Engineer: The target is an aspartate/tyrosine/aromatic aminotransferase from Actinomycetes, possibly just one domain of it: MDALDILRDTASRPLESLRAIADRITPANLNLHPAGHDNSIAWLLWHTGREIDVQLAHLTGGDELWHAQGFRDRSGLGRAGDAIGYGHSPDEARAIAVDDASVLVDYVAGCVDALLAYLDTLSEADLDDVVDDNWDPPVTRGVRLVSIIDDAAQHIAQAAYVTGMPTDTSPPSP

The starting design is a 69-residue minibinder: SRRERRAKFRERFKKELAKVTDPDLTDRGREDKALYYLGPPDGDMVEATGLTEAEIREVAADAVAEANQ

Co-folded model of the target and the binder:
Amino acid sequence: MDALDILRDTASRPLESLRAIADRITPANLNLHPAGHDNSIAWLLWHTGREIDVQLAHLTGGDELWHAQGFRDRSGLGRAGDAIGYGHSPDEARAIAVDDASVLVDYVAGCVDALLAYLDTLSEADLDDVVDDNWDPPVTRGVRLVSIIDDAAQHIAQAAYVTGMPTDTSPPSP
Amino acid sequence: SRRERRAKFRERFKKELAKVTDPDLTDRGREDKALYYLGPPDGDMVEATGLTEAEIREVAADAVAEANQ
Repeated sequence: MDALDILRDTASRPLESLRAIADRITPANLNLHPAGHDNSIAWLLWHTGREIDVQLAHLTGGDELWHAQGFRDRSGLGRAGDAIGYGHSPDEARAIAVDDASVLVDYVAGCVDALLAYLDTLSEADLDDVVDDNWDPPVTRGVRLVSIIDDAAQHIAQAAYVTGMPTDTSPPSP
Repeated sequence: SRRERRAKFRERFKKELAKVTDPDLTDRGREDKALYYLGPPDGDMVEATGLTEAEIREVAADAVAEANQ
């Protein structure tokens, strides 16, 4: 087992987790703002896909799946969906709402599949390449990949947590 | 110093912002993309820069506003 085997295993886990909870994502909770927090399940899935997509496109020099595979149009989010969500205000976060969870589930799946395909192009030595020299120490490909995976794992875990929360917002009966 | 950390972050951010050429992005979209291009070593911009999230957003927004001139 080499470092690429470990990266492939860890990169696959957020998608496995998403698929394990997908039947618990419902019209009732998809766009719900749990306990008044602005980040819905829709936001969490959208952010997960966007952060993988943008950073992978940067690493490869390729196109974002968001645009190239029609996810932007399917989402109905318009220009709001072209962001990533870092530092969203409450209004910006709440604007990330979709009619159907399937577009975002499919998007995350496509992004994770693209990430796994990218990993298959690498050798272990490629993980030591500097991809960003803005920092001290410089950021290597391996460090960047861990960051992408960690961000995905955290946000899918948050989505999973929200699926267990109550969705009944009916007012109490007199 | 905080002033030095802000200036250093602004310089790095502007370098990555110049790479964001998408014609349809909003200013917030350009900020977001440049921040993700910049990407700190462990995904923690606050730790990597020594700045607060508010300071990071303020410097990024100011740099984008300057670039629009």

Where does it sit?

Analyst: Across several target helices and two loop regions, one around Ile84, Tyr86 and Gly87, the other around Asp133, Asn134 and Trp135. Every structure and binding outcome here is computed, not measured.

Engineer: What does Arg28 to Lys, in the binder's second helix, do to affinity?

Analyst: Lowers it, by prediction. Arg28 hydrogen-bonds to the target's Gly87 backbone and forms a salt bridge with Glu92. Lysine keeps the charge but is shorter and may not reach both here, though its placement is too uncertain to tell.

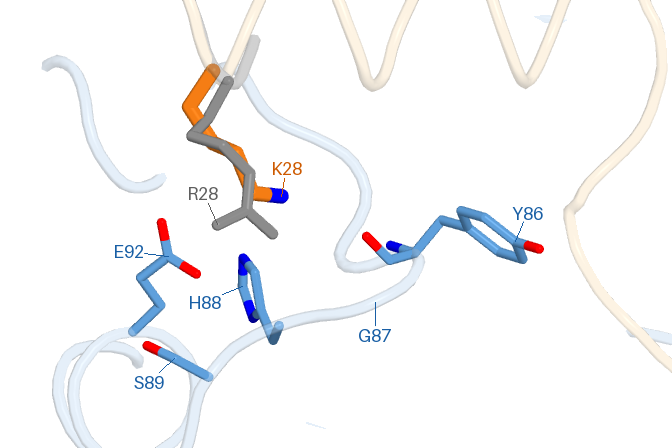
Arg28 to Lys near the target's Gly87 and Glu92, with the old side chain gray, the new one orange and target residues blue. Throughout, dashed lines are the polar contacts of just the one model drawn; the text counts only contacts that most of the models share.

Engineer: I only have budget for improvements. Does Asp32 to Gln qualify?

Analyst: It doesn't; predicted binding falls sharply. Asp32, on the same helix, hydrogen-bonds to the backbone of the target's Ile84 and Gly85. The longer glutamine may fit that loop poorly, but the design has no reliable docking to inspect.

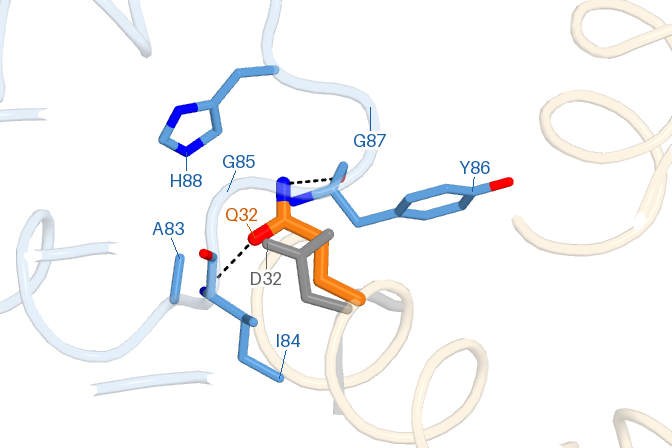
Asp32 to Gln beside the target's Ile84, Gly85 and Tyr86.

Engineer: What would you expect from Asp32 to Ala, Leu38 to Phe and Gly39 to Tyr together?

Analyst: Probably no change in binding. Ala32 gives up those hydrogen bonds but still touches the target's Ile84. Phe38 keeps leucine's contacts with Asn134 and Trp135, while Tyr39 meets Tyr86 and loses a backbone bond to Trp135. Gains and losses may cancel, and the starting design stays.

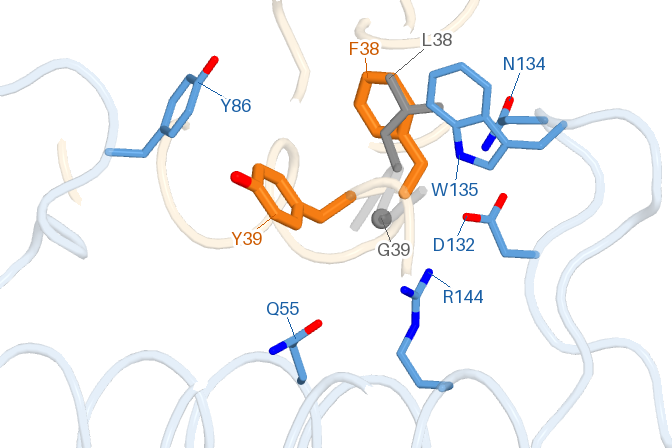
Leu38 to Phe and Gly39 to Tyr near the target's Tyr86, Asn134 and Trp135.

Engineer: What's the likely effect of Gly29 to Gln with Met45 to Phe?

Analyst: Likely a large gain in binding. Gly29, in the second helix, only grazes the target's Ala83, whereas glutamine reaches the Arg79 backbone with a hydrogen bond and generally suits a helix better. In the third helix, Phe45 lies against Trp135 as methionine does. Neither mutation can take sole credit, and both enter the working design.

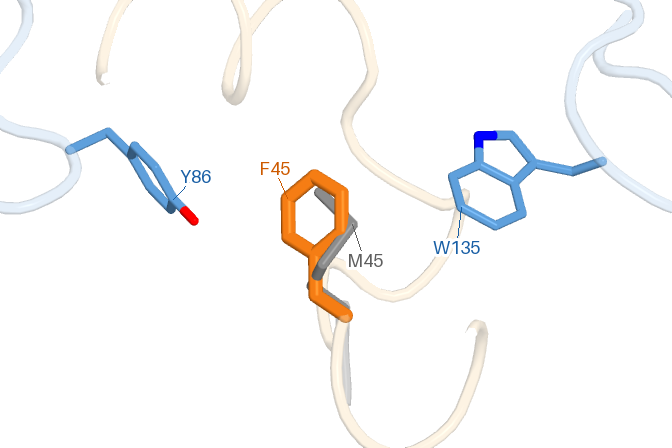
Met45 to Phe near the target's Tyr86 and Trp135.

Engineer: Do Leu35 to Met, Tyr36 to Met and Ala48 to Val make a better or a worse binder?

Analyst: A worse one, as modelled. Positions 35 and 48 keep their contacts with the target's Tyr86 and Trp135, respectively. Met36 retains much of tyrosine's packing but loses Tyr86 and the hydrogen bond to Gln55. The missing ring and hydroxyl are plausible causes, though not isolated.

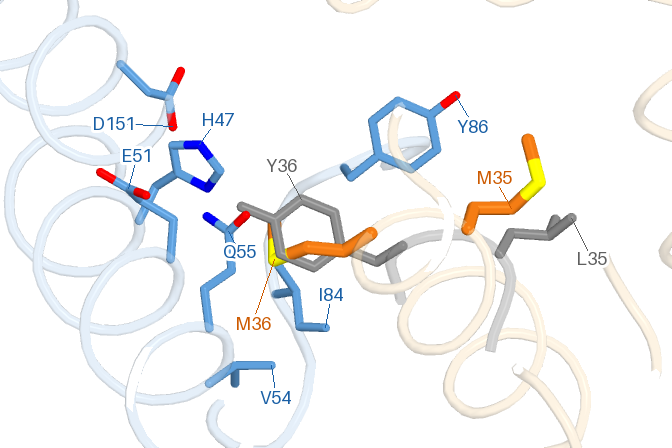
Tyr36 to Met and Leu35 to Met near the target's Val54, Gln55 and Tyr86.

Engineer: What does Pro40 to Gly do to affinity?

Analyst: Lowers it steeply, in the prediction. Pro40, in the loop after the binder's second helix, rests against the target's Trp135. Glycine loses that contact, Pro41 leaves Trp135 and Val139, and Gly39 loses its backbone bond to Trp135. Proline's rigid ring probably holds this loop in shape.

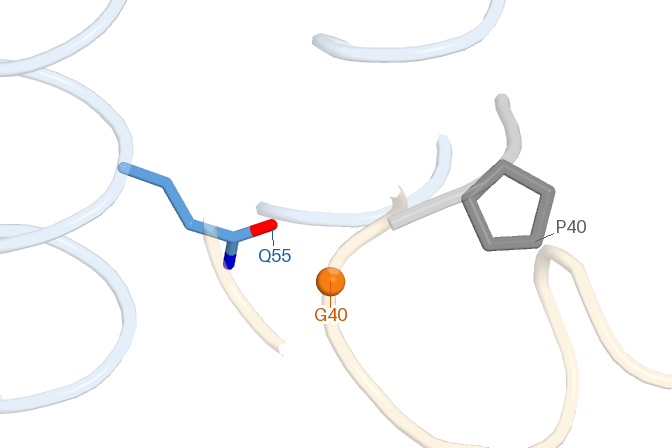
Pro40 to Gly near the target's Gln55.

Engineer: Does Glu11 to Arg earn a place in the budget?

Analyst: It doesn't; predicted binding is flat. Neither side chain at this first-helix position makes lasting contact with the target, which probably explains why reversing the charge matters so little. Glu11 stays.

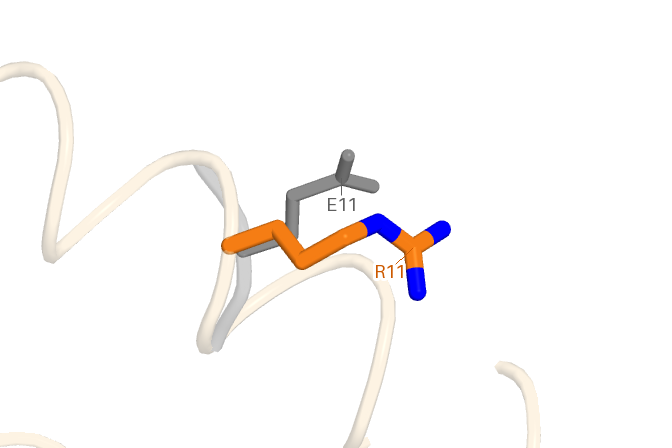
Glu11 to Arg, with no target residue close enough to draw.

Engineer: What would you expect from Lys33 to Arg?

Analyst: Probably much weaker binding. Lys33, in the second helix, lies against the target's Val54 and Ile84 and pairs with Glu64, close to the positive Arg50. Arginine keeps all that and adds a hydrogen bond to the Asp82 backbone. The binder's Asp24 does lose salt bridges to the target's Arg72 and Arg79, but the contacts at position 33 don't explain the drop.

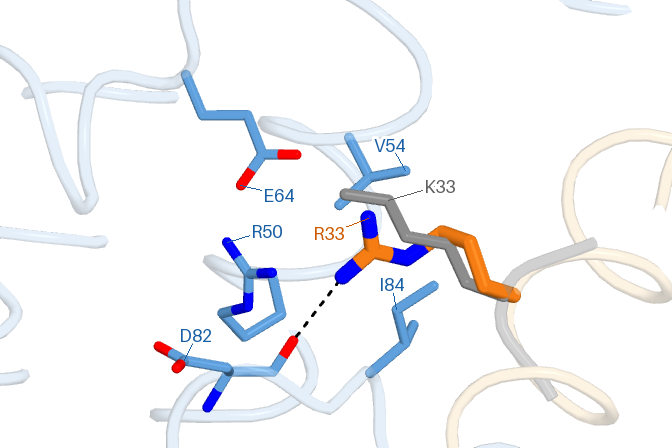
Lys33 to Arg among the target's Arg50, Val54, Glu64, Asp82 and Ile84.

Engineer: What's the likely effect of Thr26 to Val, Leu38 to Arg and Arg57 to Glu?

Analyst: Likely a large loss in binding, with no dependable model of the complex. In the working design, Thr26 touches the target's Arg79, Leu38 sits against Asn134 and Trp135, and Arg57 only brushes Tyr86 and Gly87. Putting a charge in leucine's place could be costly, but any of these mutations may contribute.

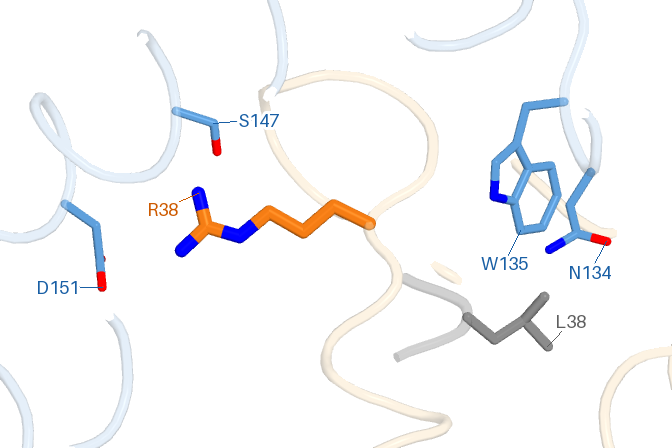
Leu38 to Arg near the target's Asn134 and Trp135, with the variant laid onto the earlier pose.

Engineer: Better or worse with Arg12 to Gln, Lys19 to Leu and Leu25 to Met?

Analyst: Worse, by prediction. In the first helix, Gln12 still touches the target's Asn134 but lacks arginine's hydrogen bond to its backbone. Position 19 remains marginal to His58, and position 25 stays against Asp82. The binder's Tyr36 also loses contact with the target's Val54. The cause can't be assigned to one mutation.

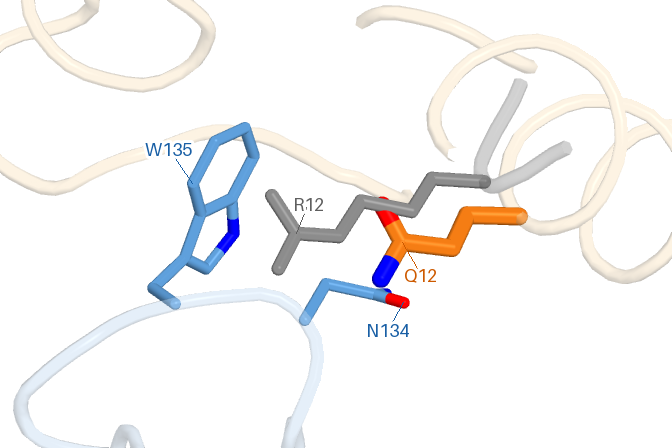
Arg12 to Gln beside the target's Asn134 and Trp135.

Engineer: What does Lys15 to Gly do to affinity?

Analyst: Cuts predicted affinity heavily, leaving the binder's placement uncertain. Lys15 forms a salt bridge with the target's Asp133 and a hydrogen bond with Asn134. Glycine has no side chain to do either, and it may also loosen the first helix.

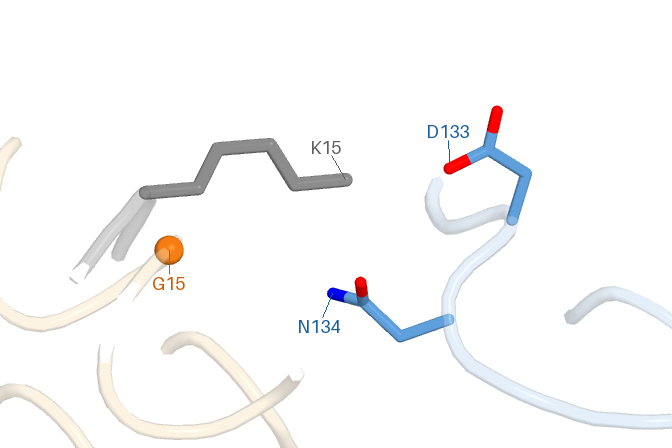
Lys15 to Gly near the target's Asp133 and Asn134.

Engineer: Does Lys33 to Arg with Leu38 to Asn and Phe45 to Leu qualify for the budget?

Analyst: It doesn't; modelled binding drops a long way. The binder shifts: Arg33 leaves the target's Val54, Ile84 and Glu64, and Asn38 leaves Asn134 and Trp135 to hydrogen-bond with His58. Leu45 stays on Trp135, but Lys15 loses its partners. Arg33 is unfavorable alone, and a small polar residue at 38 may compound that.

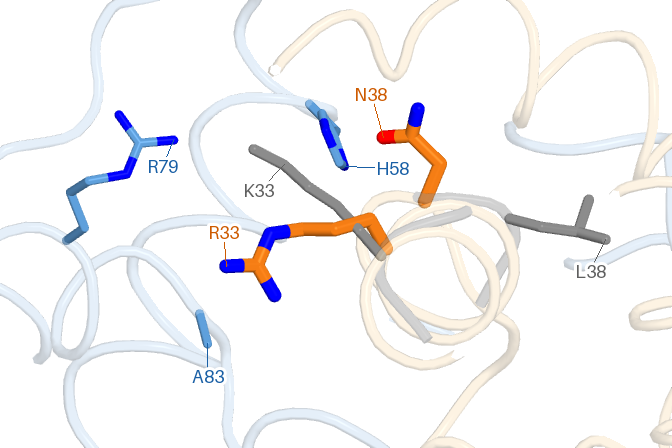
Leu38 to Asn and Lys33 to Arg near the target's His58, Arg79 and Ala83, with the old binder laid onto the new pose.

Engineer: What would you expect from Gln29 to Asp, Lys33 to Gln and Leu35 to Lys?

Analyst: Probably far weaker binding; no trustworthy arrangement emerges. The mutations replace the glutamine bonded to the target's Arg79 backbone, remove the charge paired with Glu64, and put a charge where leucine meets Tyr86. Each could hurt.

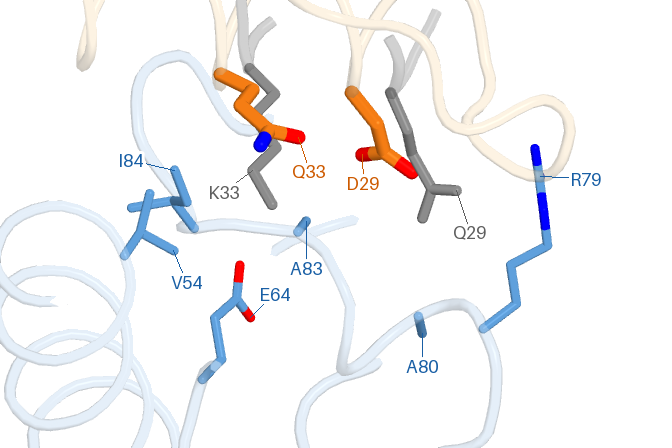
Lys33 to Gln and Gln29 to Asp near the target's Val54, Glu64, Arg79 and Ile84.

Engineer: What's the likely effect of Arg28 to Lys in the current working design?

Analyst: Likely a gain in binding. With Gln29 and Phe45 present, Arg28 bonds to the target's Gly87 backbone but lacks the Glu92 salt bridge. Lysine makes both, and the binder's Asp32 gains contact with Gly87. The same mutation is unfavorable in the starting design, so its value apparently depends on how the helix is seated. Lys28 joins the working design.

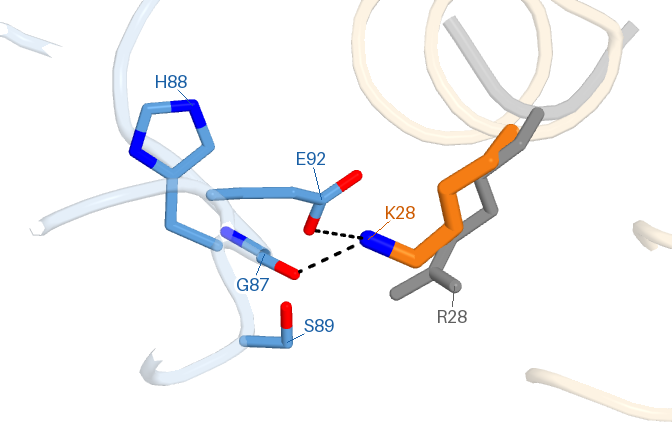
Arg28 to Lys beside the target's Gly87 and Glu92.

Engineer: Do Lys28 to Ser, Gln29 to Leu and Gly39 to Arg make it better or worse?

Analyst: Much worse, as computed. Ser28 loses the bonds to the target's Gly87 and Glu92, and Leu29 trades its hydrogen bond for packing against Arg79, Asp82 and Ala83. Arg39 gains hydrogen bonds to Gln55 and Ser147 but brings positive charge near Arg144. The new contacts apparently don't cover the losses.

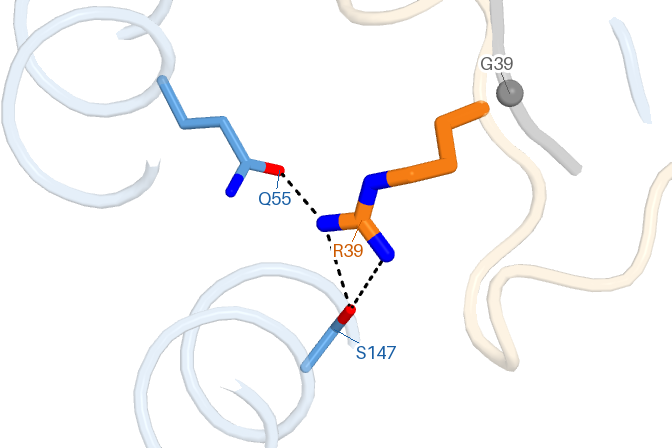
Gly39 to Arg near the target's Gln55 and Ser147.

Engineer: What do Arg12 to Gln, Gly39 to Ala and Phe45 to Leu do to affinity?

Analyst: Raise it, by prediction. This time Gln12 keeps the hydrogen bond to the target's Asn134 backbone. Ala39 only skims Tyr86, Trp135 and Arg144, Leu45 stays against Trp135, and Pro41 moves from Trp135 to Val143. These modest changes don't clearly explain the gain. Gln12 and Leu45 also occur in weaker designs, so credit goes to the combination, which is carried forward.

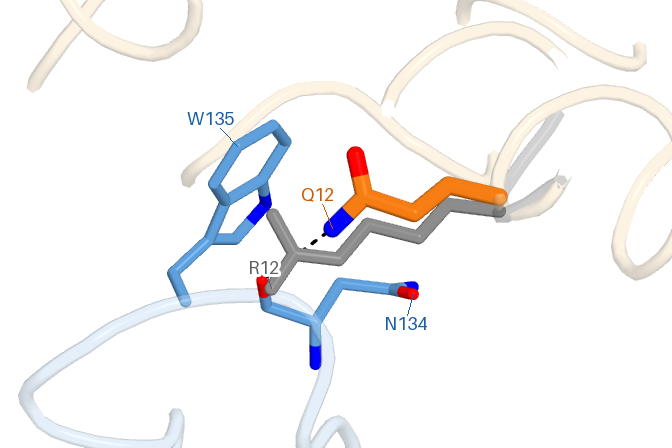
Arg12 to Gln next to the target's Asn134 and Trp135.

Engineer: Is Asp24 to Arg with Gln29 to Asp worth the budget?

Analyst: No; predicted binding goes down sharply. Asp29 gains a salt bridge with the target's Arg79, but the backbone-mediated bonds from positions 24 and 29 to that residue disappear. Arg24, in the binder's first loop, meets His67 instead. Leu25 loses Asp82 and Lys28 loses its Gly87 bond, suggesting the whole segment is disturbed.

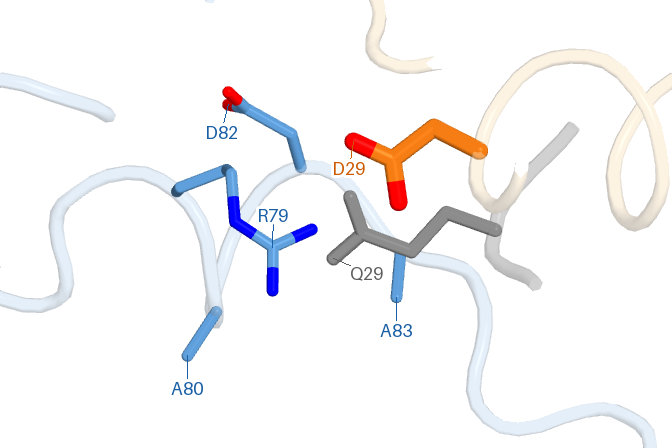
Gln29 to Asp near the target's Arg79, Ala80, Asp82 and Ala83.

Engineer: What would you expect from Gln29 to Ser, Leu45 to Ile and Ala48 to Met?

Analyst: Probably much weaker binding. Ser29 seems too short to bond with the target's Arg79 backbone. Ile45, branched close to the main chain, loses Trp135, although Met48 keeps alanine's contact with it. Either loss could matter, as could the extra bulk at 48.

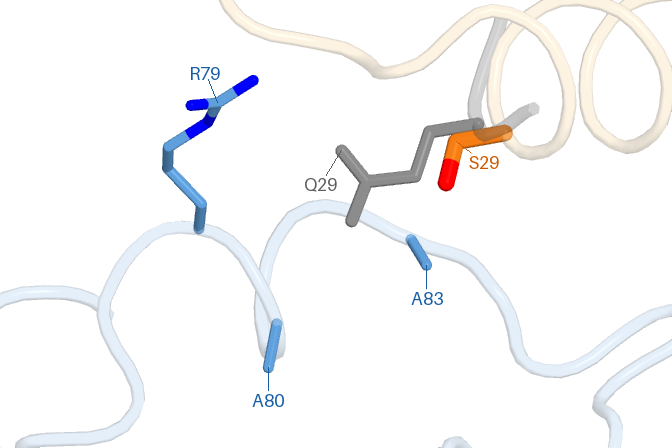
Gln29 to Ser near the target's Arg79, Ala80 and Ala83.

Engineer: Which design comes out best overall?

Analyst: The one carrying Arg12 to Gln, Arg28 to Lys, Gly29 to Gln, Gly39 to Ala and Met45 to Leu: SRRERRAKFREQFKKELAKVTDPDLTDKQREDKALYYLAPPDGDLVEATGLTEAEIREVAADAVAEANQ

It is predicted to bind far better than the starting design, with a confidently modelled interface.

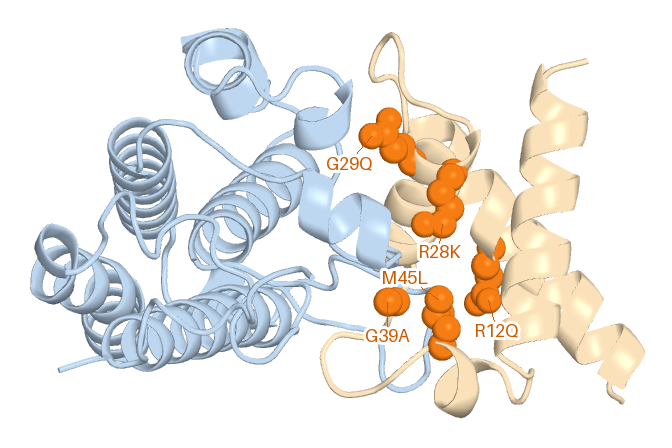
The final complex, with the target pale blue, the binder pale orange and side chains that differ from the start as orange spheres.

Engineer: What does this target want from a binder?

Analyst: The predictions favor nonpolar side chains around the target's Trp135: Leu38, a rigid Pro40, leucine or phenylalanine at 45, and a small Ala48. Nearby, they favor Lys15 for the target's Asp133 and a hydrogen-bond donor at 12 for the Asn134 backbone.

Along the binder's second helix, they favor a positive residue at 28 that reaches both Gly87 and Glu92, Gln29 for the Arg79 backbone, Lys33 for Val54, Ile84 and Glu64, and Tyr36 for Gln55 and Tyr86.

They argue against glycine at 15 or 40, arginine at 33 and, in the starting design, glutamine at 32. Replacing Gln29, putting polar residues at 38 and reversing the charge at 24 also look unfavorable, though that evidence comes only from combined mutations. An added hydrogen bond or salt bridge is no assurance of better predicted binding when neighboring contacts are lost.